Researcher: A glycine, the one amino acid without a side chain, sits in a loop between a helix and a strand at this site. The target is a bacterial DNA-binding transcriptional regulator of the MarR family.

The target sequence is: METIIKTMQSSTPSASVSALEDHVGFWLRFVSNHVSGEFARQVEQRGVSVSDWVAMREMYRHEQSGAAELVSALGMTKGAVSKIVTRLQKKGLVARAPGVVDKRAQHLMLTPAGRALVPELAAIADRNDASCFASLSVAQRQSLMGMMQQIVQDRQLRQVPTE

The starting design, a 91-residue minibinder, is: MDYAKMTPEEFYEYVKKEFKDPAQAAAAFYKYLEAKGPDADKAYVELSELFEERKEEYEKAGKPEAELFDKRRKALFETLKFLSKLKKLAQ

The two are predicted to dock like this:
Amino acid sequence: METIIKTMQSSTPSASVSALEDHVGFWLRFVSNHVSGEFARQVEQRGVSVSDWVAMREMYRHEQSGAAELVSALGMTKGAVSKIVTRLQKKGLVARAPGVVDKRAQHLMLTPAGRALVPELAAIADRNDASCFASLSVAQRQSLMGMMQQIVQDRQLRQVPTE
Amino acid sequence: MDYAKMTPEEFYEYVKKEFKDPAQAAAAFYKYLEAKGPDADKAYVELSELFEERKEEYEKAGKPEAELFDKRRKALFETLKFLSKLKKLAQ
């Protein structure tokens, strides 16, 4: 880490080209890739992917999820959601059920295993976040989060990260 | 793995051997009982009896083993409740 930082900071841009290190976006991507990479590795040790986790977390919010509602909530294509759901069914984590109002409508439910797994994955996410940002004080983390949230709000960014 | 062809005792031993994590055991219980279809209630009863037969053994084995055993037993019961719920919704 220090070696990479010193190398990047020692770069002198040409007259026509700025250094990547001059951009906040470079540093955000560098940190984000690390945070998400560590999380993905740990989630995969529990037998699911990050996209599985994102879908299960959304289903956890409700007793049942309509397929169309899930597609809309995740901001993904119908085909991508279908692949995730099928994979989760094969793992015994999701089941298909008739809707309460319209029994011909297909709804999705977490199985007891799926519902029990979500809090465990959330705990992994919590520990990963704490670990990845441990060198920052509480105040620094709060300030960083606030600045990022302000940008998200101002730019109306709506797609939830799934990687 | 063809769960439909496993006897409850074969499945009990398979889960004990292969799935140390209670959440993984719970997923296996769901897949097993789902695969038994009309025989799911019978398979549940036989599995439940196997748990009762081994209860004293695990209580004597010490706190970590007893807790794992109890989590598996509870996961089996929750799985049956879930399958019963699905069946009622389909009616």
């Amino acid at each position: 880490m220090e070696t990479i930082i010193k190398t990047m900071q020692s770069s002198t841009p040409s007259a026509s080209v700025s250094a990547l290190e001059d951009h906040v976006g470079f540093w955000l991507r560098f940190v984000s890739n690390h945070v998400s990479g560590e999380f993905a590795r740990q989630v995969e040790q529990r037998g699911v992917s990050v996209s599985d986790w994102v879908a299960m977390r959304e289903m956890y919010r409700h007793e049942q999820s309509g397929a169309a509602e899930l597609v809309s909530a995740l901001g993904m294509t119908k085909g991508a959601v279908s692949k995730i759901v099928t994979r989760l069914q094969k793992k015994g984590l999701v089941a298909r059920a008739p809707g309460v109002v319209d029994k011909r409508a297909q709804h999705l439910m977490l199985t007891p295993a799926g519902r029990a797994l979500v809090p465990e994955l959330a705990a992994i996410a919590d520990r990963n976040d704490a670990s990845c940002f441990a060198s920052l004080s509480v105040a620094q983390r709060q300030s960083l989060m606030g600045m990022m949230q302000q940008i998200v709000q101002d730019r109306q960014l709506r797609q939830v990260p799934t990687e | 793995m063809d769960y439909a062809k496993m006897t409850p005792e074969e499945f009990y031993e398979y889960v004990k051997k292969e799935f140390k994590d209670p959440a993984q055991a719970a997923a296996a219980f769901y897949k097993y009982l789902e695969a038994k279809g009309p025989d799911a209630d019978k398979a549940y009863v036989e599995l439940s009896e196997l748990f009762e037969e081994r209860k004293e053994e695990y209580e004597k084995a010490g706190k970590p083993e007893a807790e794992l055993f109890d989590k598996r037993r509870k996961a089996l019961f929750e799985t049956l409740k879930f399958l019963s719920k699905l069946k009622k919704l389909a009616q």

How do the two meet?

Modeller: The structures and all changes in binding are a computational model's predictions, not measurements. The glycine is the target's G92, and A27, Y30 and K31 of the binder's second helix gather around it, while A26 rests on target A113. From the binder's fourth helix, F82 lies against target A95 and the stretch from M109 to P112. Salt bridges join binder D21 to target R46 and binder K85 to target E63. Each new design is made from the best so far, the template, and compared with it.

Researcher: What does A27L do in the binder's second helix?

Modeller: It scores far below the template. Alanine sits against target G92, whereas with leucine no reliable binding arrangement is predicted. Glycine lets a helix come very close, so there is probably too little room for a larger, branched side chain.

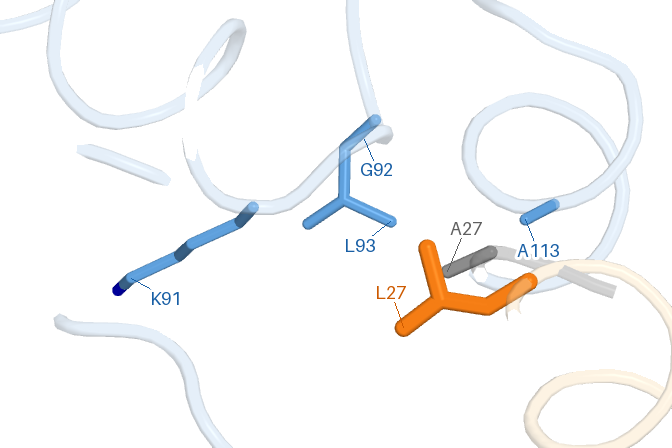
Binder substitution A27L near target K91, G92, L93 and A113, with the old side chain gray, the new one orange and target residues blue. The close-ups each come from a single predicted structure, whose polar contacts are dashed; the text follows the consensus of the predictions, so the two can differ.

Researcher: And A26S, one position earlier?

Modeller: That design scores above the template and replaces it. Serine keeps alanine's contact with target A113 and adds a hydrogen bond to its backbone. Binder K31 also gains a hydrogen bond to the backbone of target K90. The hydroxyl seems to supply a polar partner for very little extra bulk.

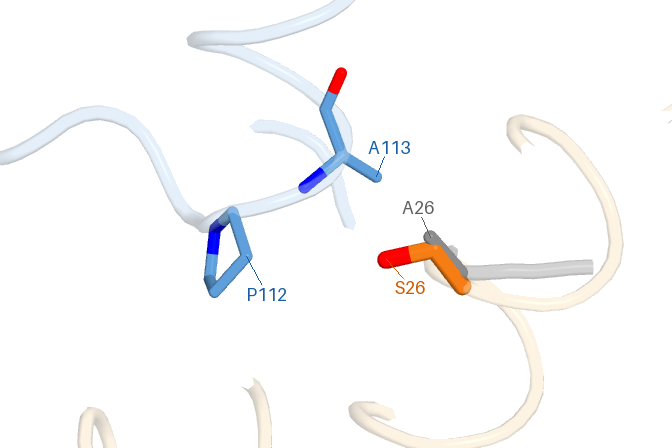
Binder substitution A26S beside target P112 and A113.

Researcher: How does F82A fare in the fourth helix?

Modeller: Far below the template. The phenylalanine ring covers target A95, M109, L110, T111 and P112, and with alanine the binder can no longer be placed with confidence. A methyl group cannot span that largely nonpolar patch, which suggests the ring is an anchor.

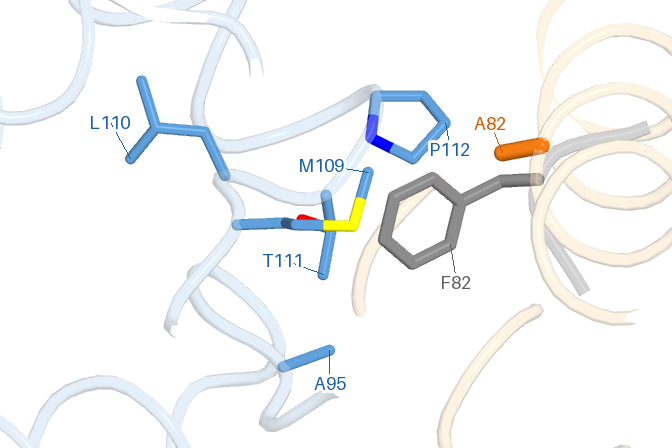
The F82A design laid onto the earlier pose, with target A95 and M109 through P112.

Researcher: Further along that helix, what about K88W?

Modeller: It scores below the template. Lysine only grazes target K103, and tryptophan does the same, so the large ring finds no surface to cover. Binder K85 picks up packing against target M109, but the contacts do not explain the decline.

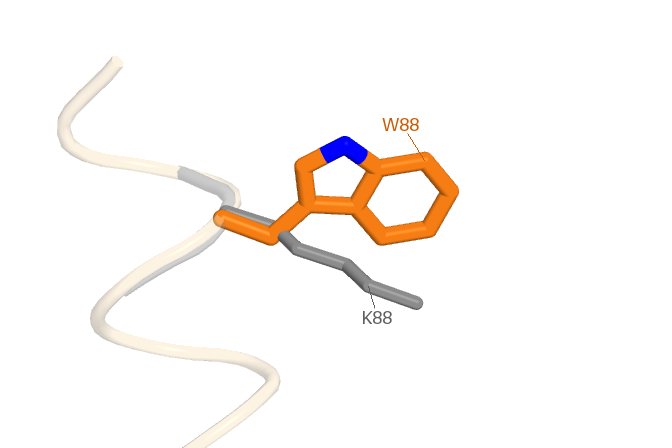
Binder substitution K88W, with no target residue close enough to be drawn.

Researcher: Back in the second helix, where does S26W land?

Modeller: Below the template. Tryptophan spreads over target P112, A113 and A116, but gives up serine's hydrogen bond to the A113 backbone. Binder K85 gains packing on target M109 here too. Apparently the wider contact does not make up for losing a small, well-placed polar group.

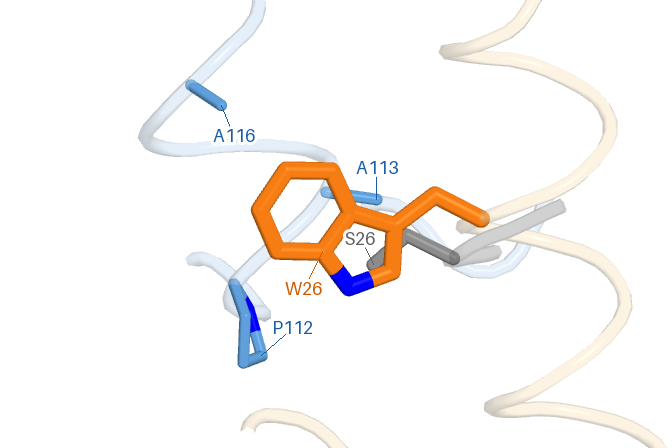
Binder substitution S26W with target P112, A113 and A116.

Researcher: And S26E at the same position?

Modeller: This one scores far below the template. Serine's hydrogen bond and packing with target A113 both disappear, and glutamate makes no lasting contact in return. Its carboxylate cannot donate a hydrogen bond as a hydroxyl can, and is costly to remove from water, either of which could matter here.

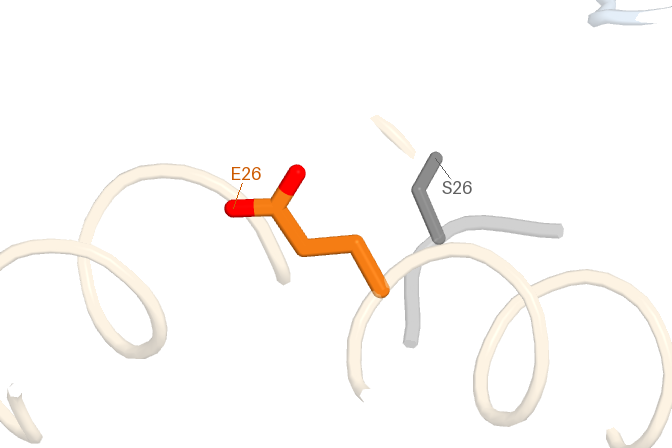
Substitution S26E, with the old binder laid onto the new pose and no target residue near enough to show.

Researcher: What happens with F82Y/A90K, both in the fourth helix?

Modeller: The pair scores far below the template. Before, F82 covers the patch around target M109 and A90 just brushes target P98 and K103; afterwards there is no dependable predicted complex. Tyrosine's hydroxyl may fit poorly on that patch, but its effect cannot be separated from the lysine's.

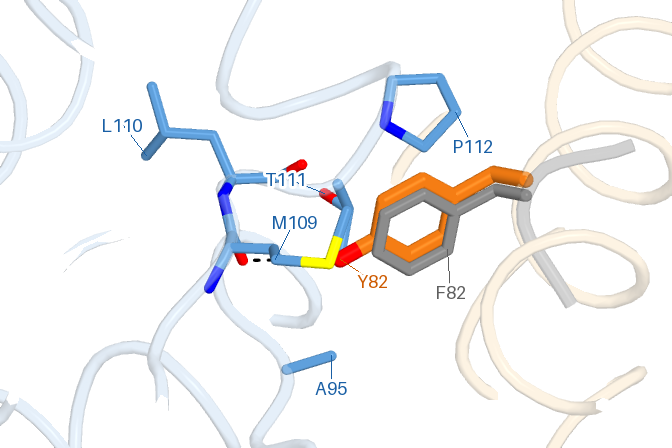
Binder substitution F82Y with target A95 and M109 through P112.

Researcher: What about A90R alone?

Modeller: It scores above the template and is carried forward with S26. Where alanine hardly reaches target P98 and K103, arginine forms a hydrogen bond to the backbone of target R96. Binder L86 and L89 also gain packing on target A95 and M109, respectively. The long side chain plausibly ties this end of the helix to the target's strands.

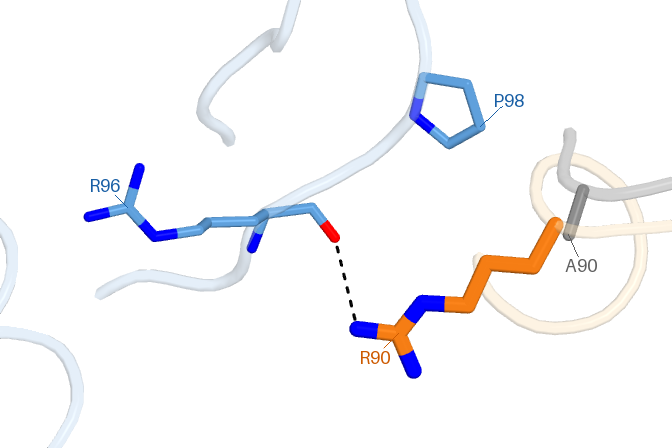
Binder substitution A90R beside target R96 and P98.

Researcher: How does K31L/F77I compare, with a substitution in each of those helices?

Modeller: It scores above the template, so both substitutions stay. Leucine gives up lysine's hydrogen bond to the backbone of target K90, but lies against that residue as well as G92. Removing a positive charge near target K90 and K91 may help. Binder position 77 has no persistent target contact with either side chain, though it could act through the binder's own packing, so the credit belongs to the pair.

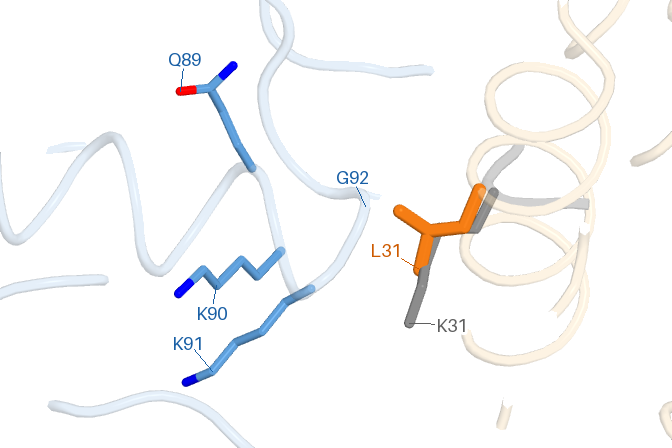
Binder substitution K31L with target Q89, K90, K91 and G92.

Researcher: What does L31E do, then?

Modeller: The design scores far below the template. Glutamate still touches target G92 and makes a hydrogen bond to its backbone, but leucine's packing on target K90 is lost. An acid might look attractive beside the target's lysines, yet this closely packed spot seems to suit a nonpolar side chain better.

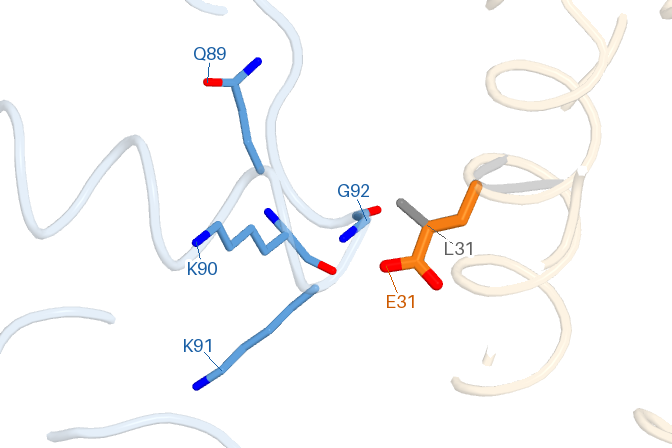
Binder substitution L31E with target Q89, K90, K91 and G92.

Researcher: And K85H in the fourth helix?

Modeller: It scores about level with the template, which keeps K85. Lysine forms a salt bridge with target E63 and leans on M109, while histidine only skims both. The salt bridge therefore appears to add little, as is common when water competes for the charges.

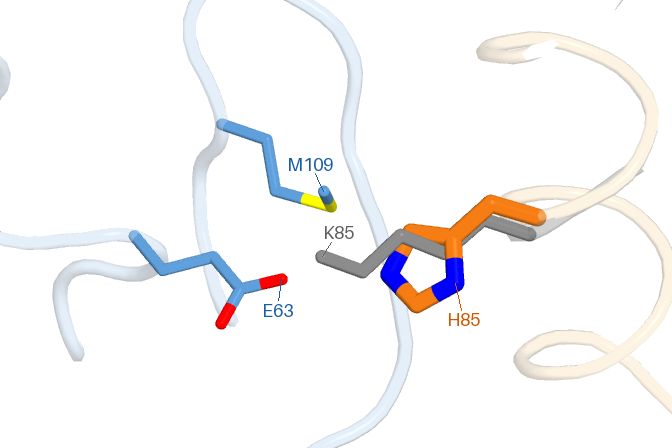
Binder substitution K85H near target E63 and M109.

Researcher: Where does S26K/R90K come out?

Modeller: Far below the template. Binder K26 touches target P112 and A113, and binder K90 touches target P98, but the hydrogen bonds to the A113 and R96 backbones are gone. Binder D21 also loses its salt bridge to target R46, and L86 its contact with target A95. Such scattered losses suggest a shift of the whole binder, which cannot be pinned on either lysine alone.

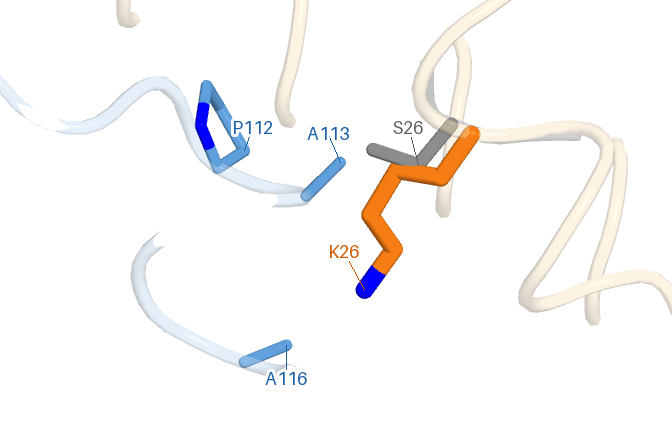
Binder substitution S26K with target P112, A113 and A116.

Researcher: What is the result of E78D in the fourth helix?

Modeller: It scores roughly even with the template, so E78 remains. Both acids rest against target P112. Shortening the side chain by a methylene preserves the charge and the contact, so exact reach seems unimportant here.

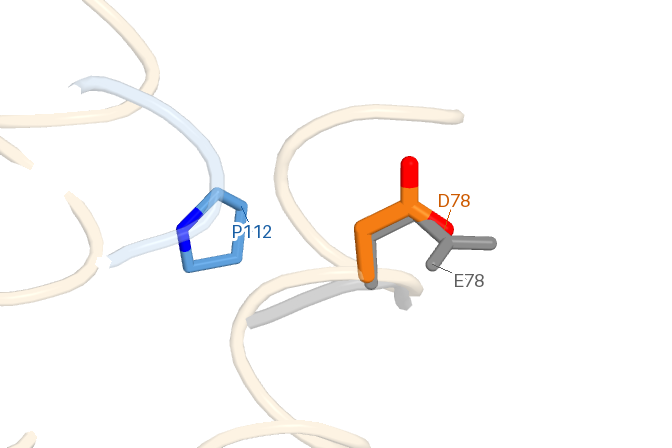
Binder substitution E78D beside target P112.

Researcher: How about A27S/K88P?

Modeller: That design scores far below the template. Serine sits on target G92 as alanine does, and position 88 holds no stable target contact before or after. The losses are elsewhere: binder D21's salt bridge to target R46, S26's hydrogen bond to target A113 and L89's packing on target M109. Proline may distort the fourth helix, serine may sit poorly against the glycine, or both.

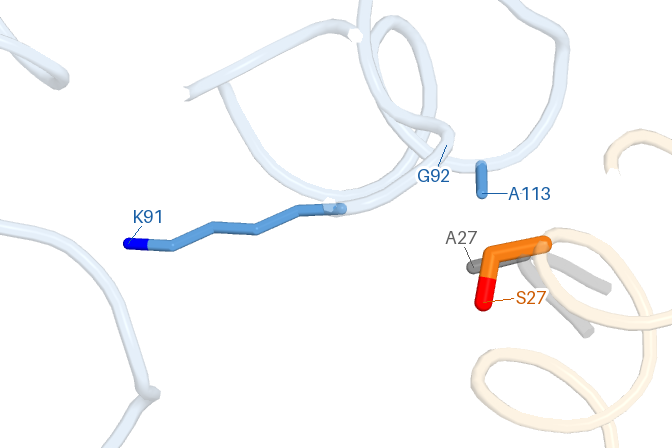
Binder substitution A27S with target K91, G92 and A113.

Researcher: What does A23W do, near the start of the second helix?

Modeller: It scores above the template and takes its place. Alanine makes only glancing contact with target A113. Tryptophan reaches target R46, G47, V48, L93 and L117, and forms a hydrogen bond to the R46 backbone. The indole seems well matched to this patch, offering a broad face to the nonpolar side chains and an NH that can donate to backbone.

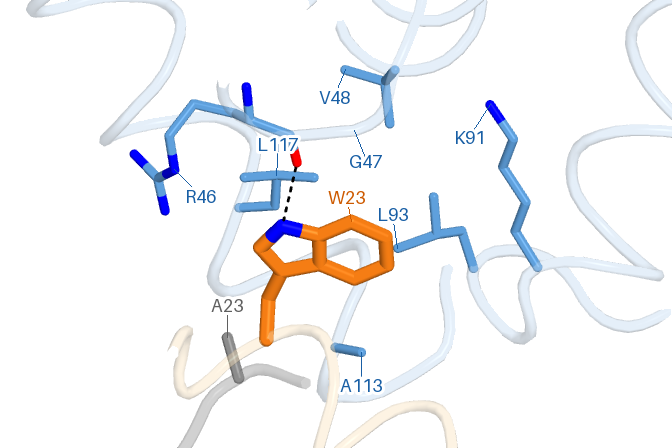
Binder substitution A23W with target residues including R46, G47, V48, L93 and L117.

Researcher: And L86P/Q91R, toward the binder's C-terminus?

Modeller: Together they score far below the template. There, L86 rests on target A95 and the terminal Q91 has a backbone hydrogen bond to target K103; the new design has no trustworthy predicted placement. Proline lacks the amide hydrogen a helix needs, making it the likelier cause, though the pair does not isolate it.

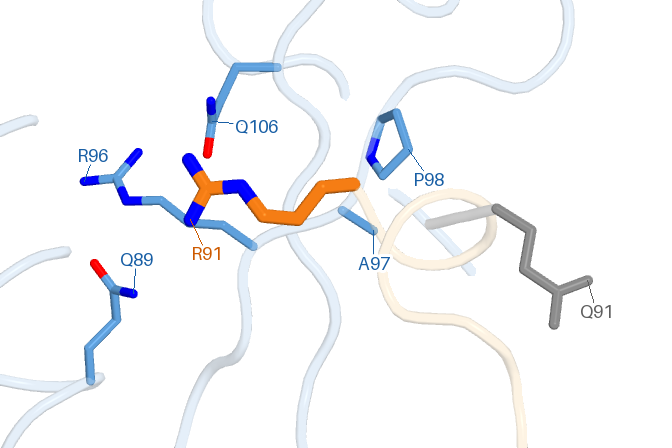
Substitution Q91R, with the design laid onto the earlier pose, near target Q89, R96, A97, P98 and Q106.

Researcher: How does Q91M do by itself?

Modeller: It scores about the same as the template, and Q91 stays. The backbone hydrogen bond to target K103 goes, and methionine finds no regular partner. A chain's last residue is often mobile, which may be why that bond counts for little.

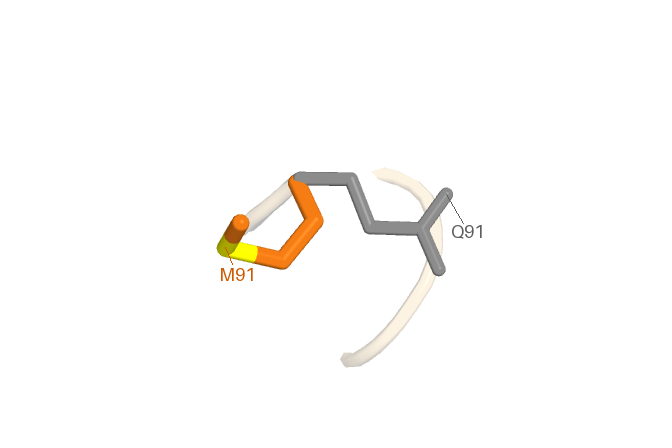
Binder substitution Q91M, with no target residue within drawing range.

Researcher: What about L86Y/L89I in the fourth helix?

Modeller: This scores below the template. Tyrosine trades leucine's contact with target A95 for a hydrogen bond to E63 and packing on M109, while isoleucine loses L89's hold on target A97 and M109. Binder W23 also slips off target G47 and V48, and K85 off M109. The leucines probably fit the strands better, though the share of each substitution is unknown.

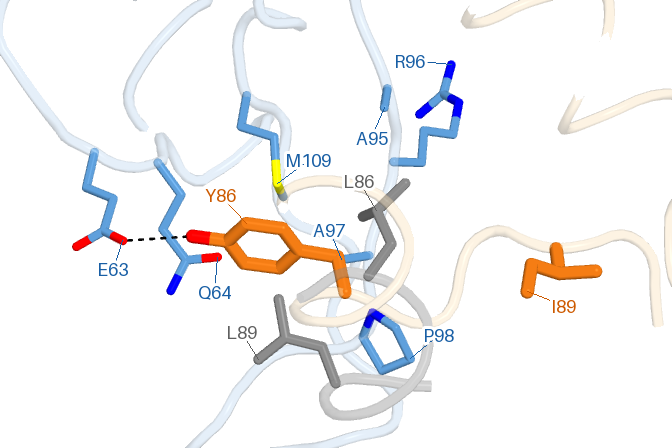
Binder substitutions L86Y/L89I with target E63, Q64, A95 through P98, and M109.

Researcher: Which design is best overall?

Modeller: The one carrying A23W/A26S/K31L/F77I/A90R. It scores far above the starting design, and its interface is predicted with confidence.

Its sequence is: MDYAKMTPEEFYEYVKKEFKDPWQASAAFYLYLEAKGPDADKAYVELSELFEERKEEYEKAGKPEAELFDKRRKALIETLKFLSKLKKLRQ

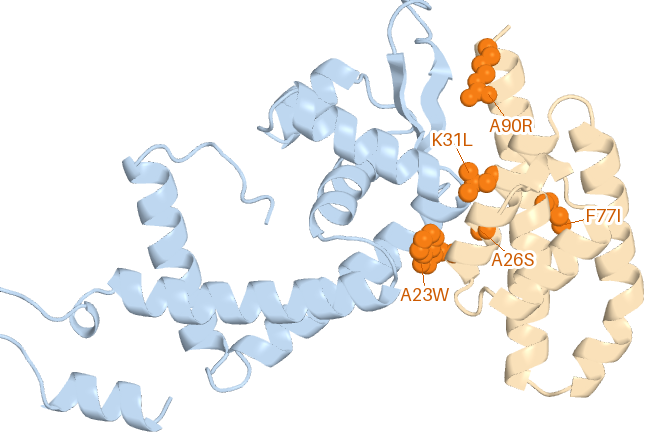
The whole final complex, with the target pale blue, the binder pale orange and the side chains that differ from the start as orange spheres.

Researcher: So what does this target want from a binder?

Modeller: The predictions favor close nonpolar packing combined with hydrogen bonds to the target's backbone. On the binder's second helix, that means tryptophan at 23 for the patch around target V48, L93 and L117, a small hydrogen-bonding serine at 26 for target A113, and alanine at 27 against target G92. Leucine is favored at 31, though its gain comes together with I77.

On the fourth helix, they favor phenylalanine at 82 over target A95 and M109 through P112, and arginine at 90 reaching the backbone of target R96. Leucines at 86 and 89 lie along the strands, supported only by paired substitutions. Positions 78, 85 and 91 tolerate the single replacements tried.

For predicted binding, the things to avoid are bulk at 26 or 27, an acid at 26 or 31, loss of the ring at 82, tryptophan at 88, and probably proline within the fourth helix. A new contact is not enough when it displaces one that fits better.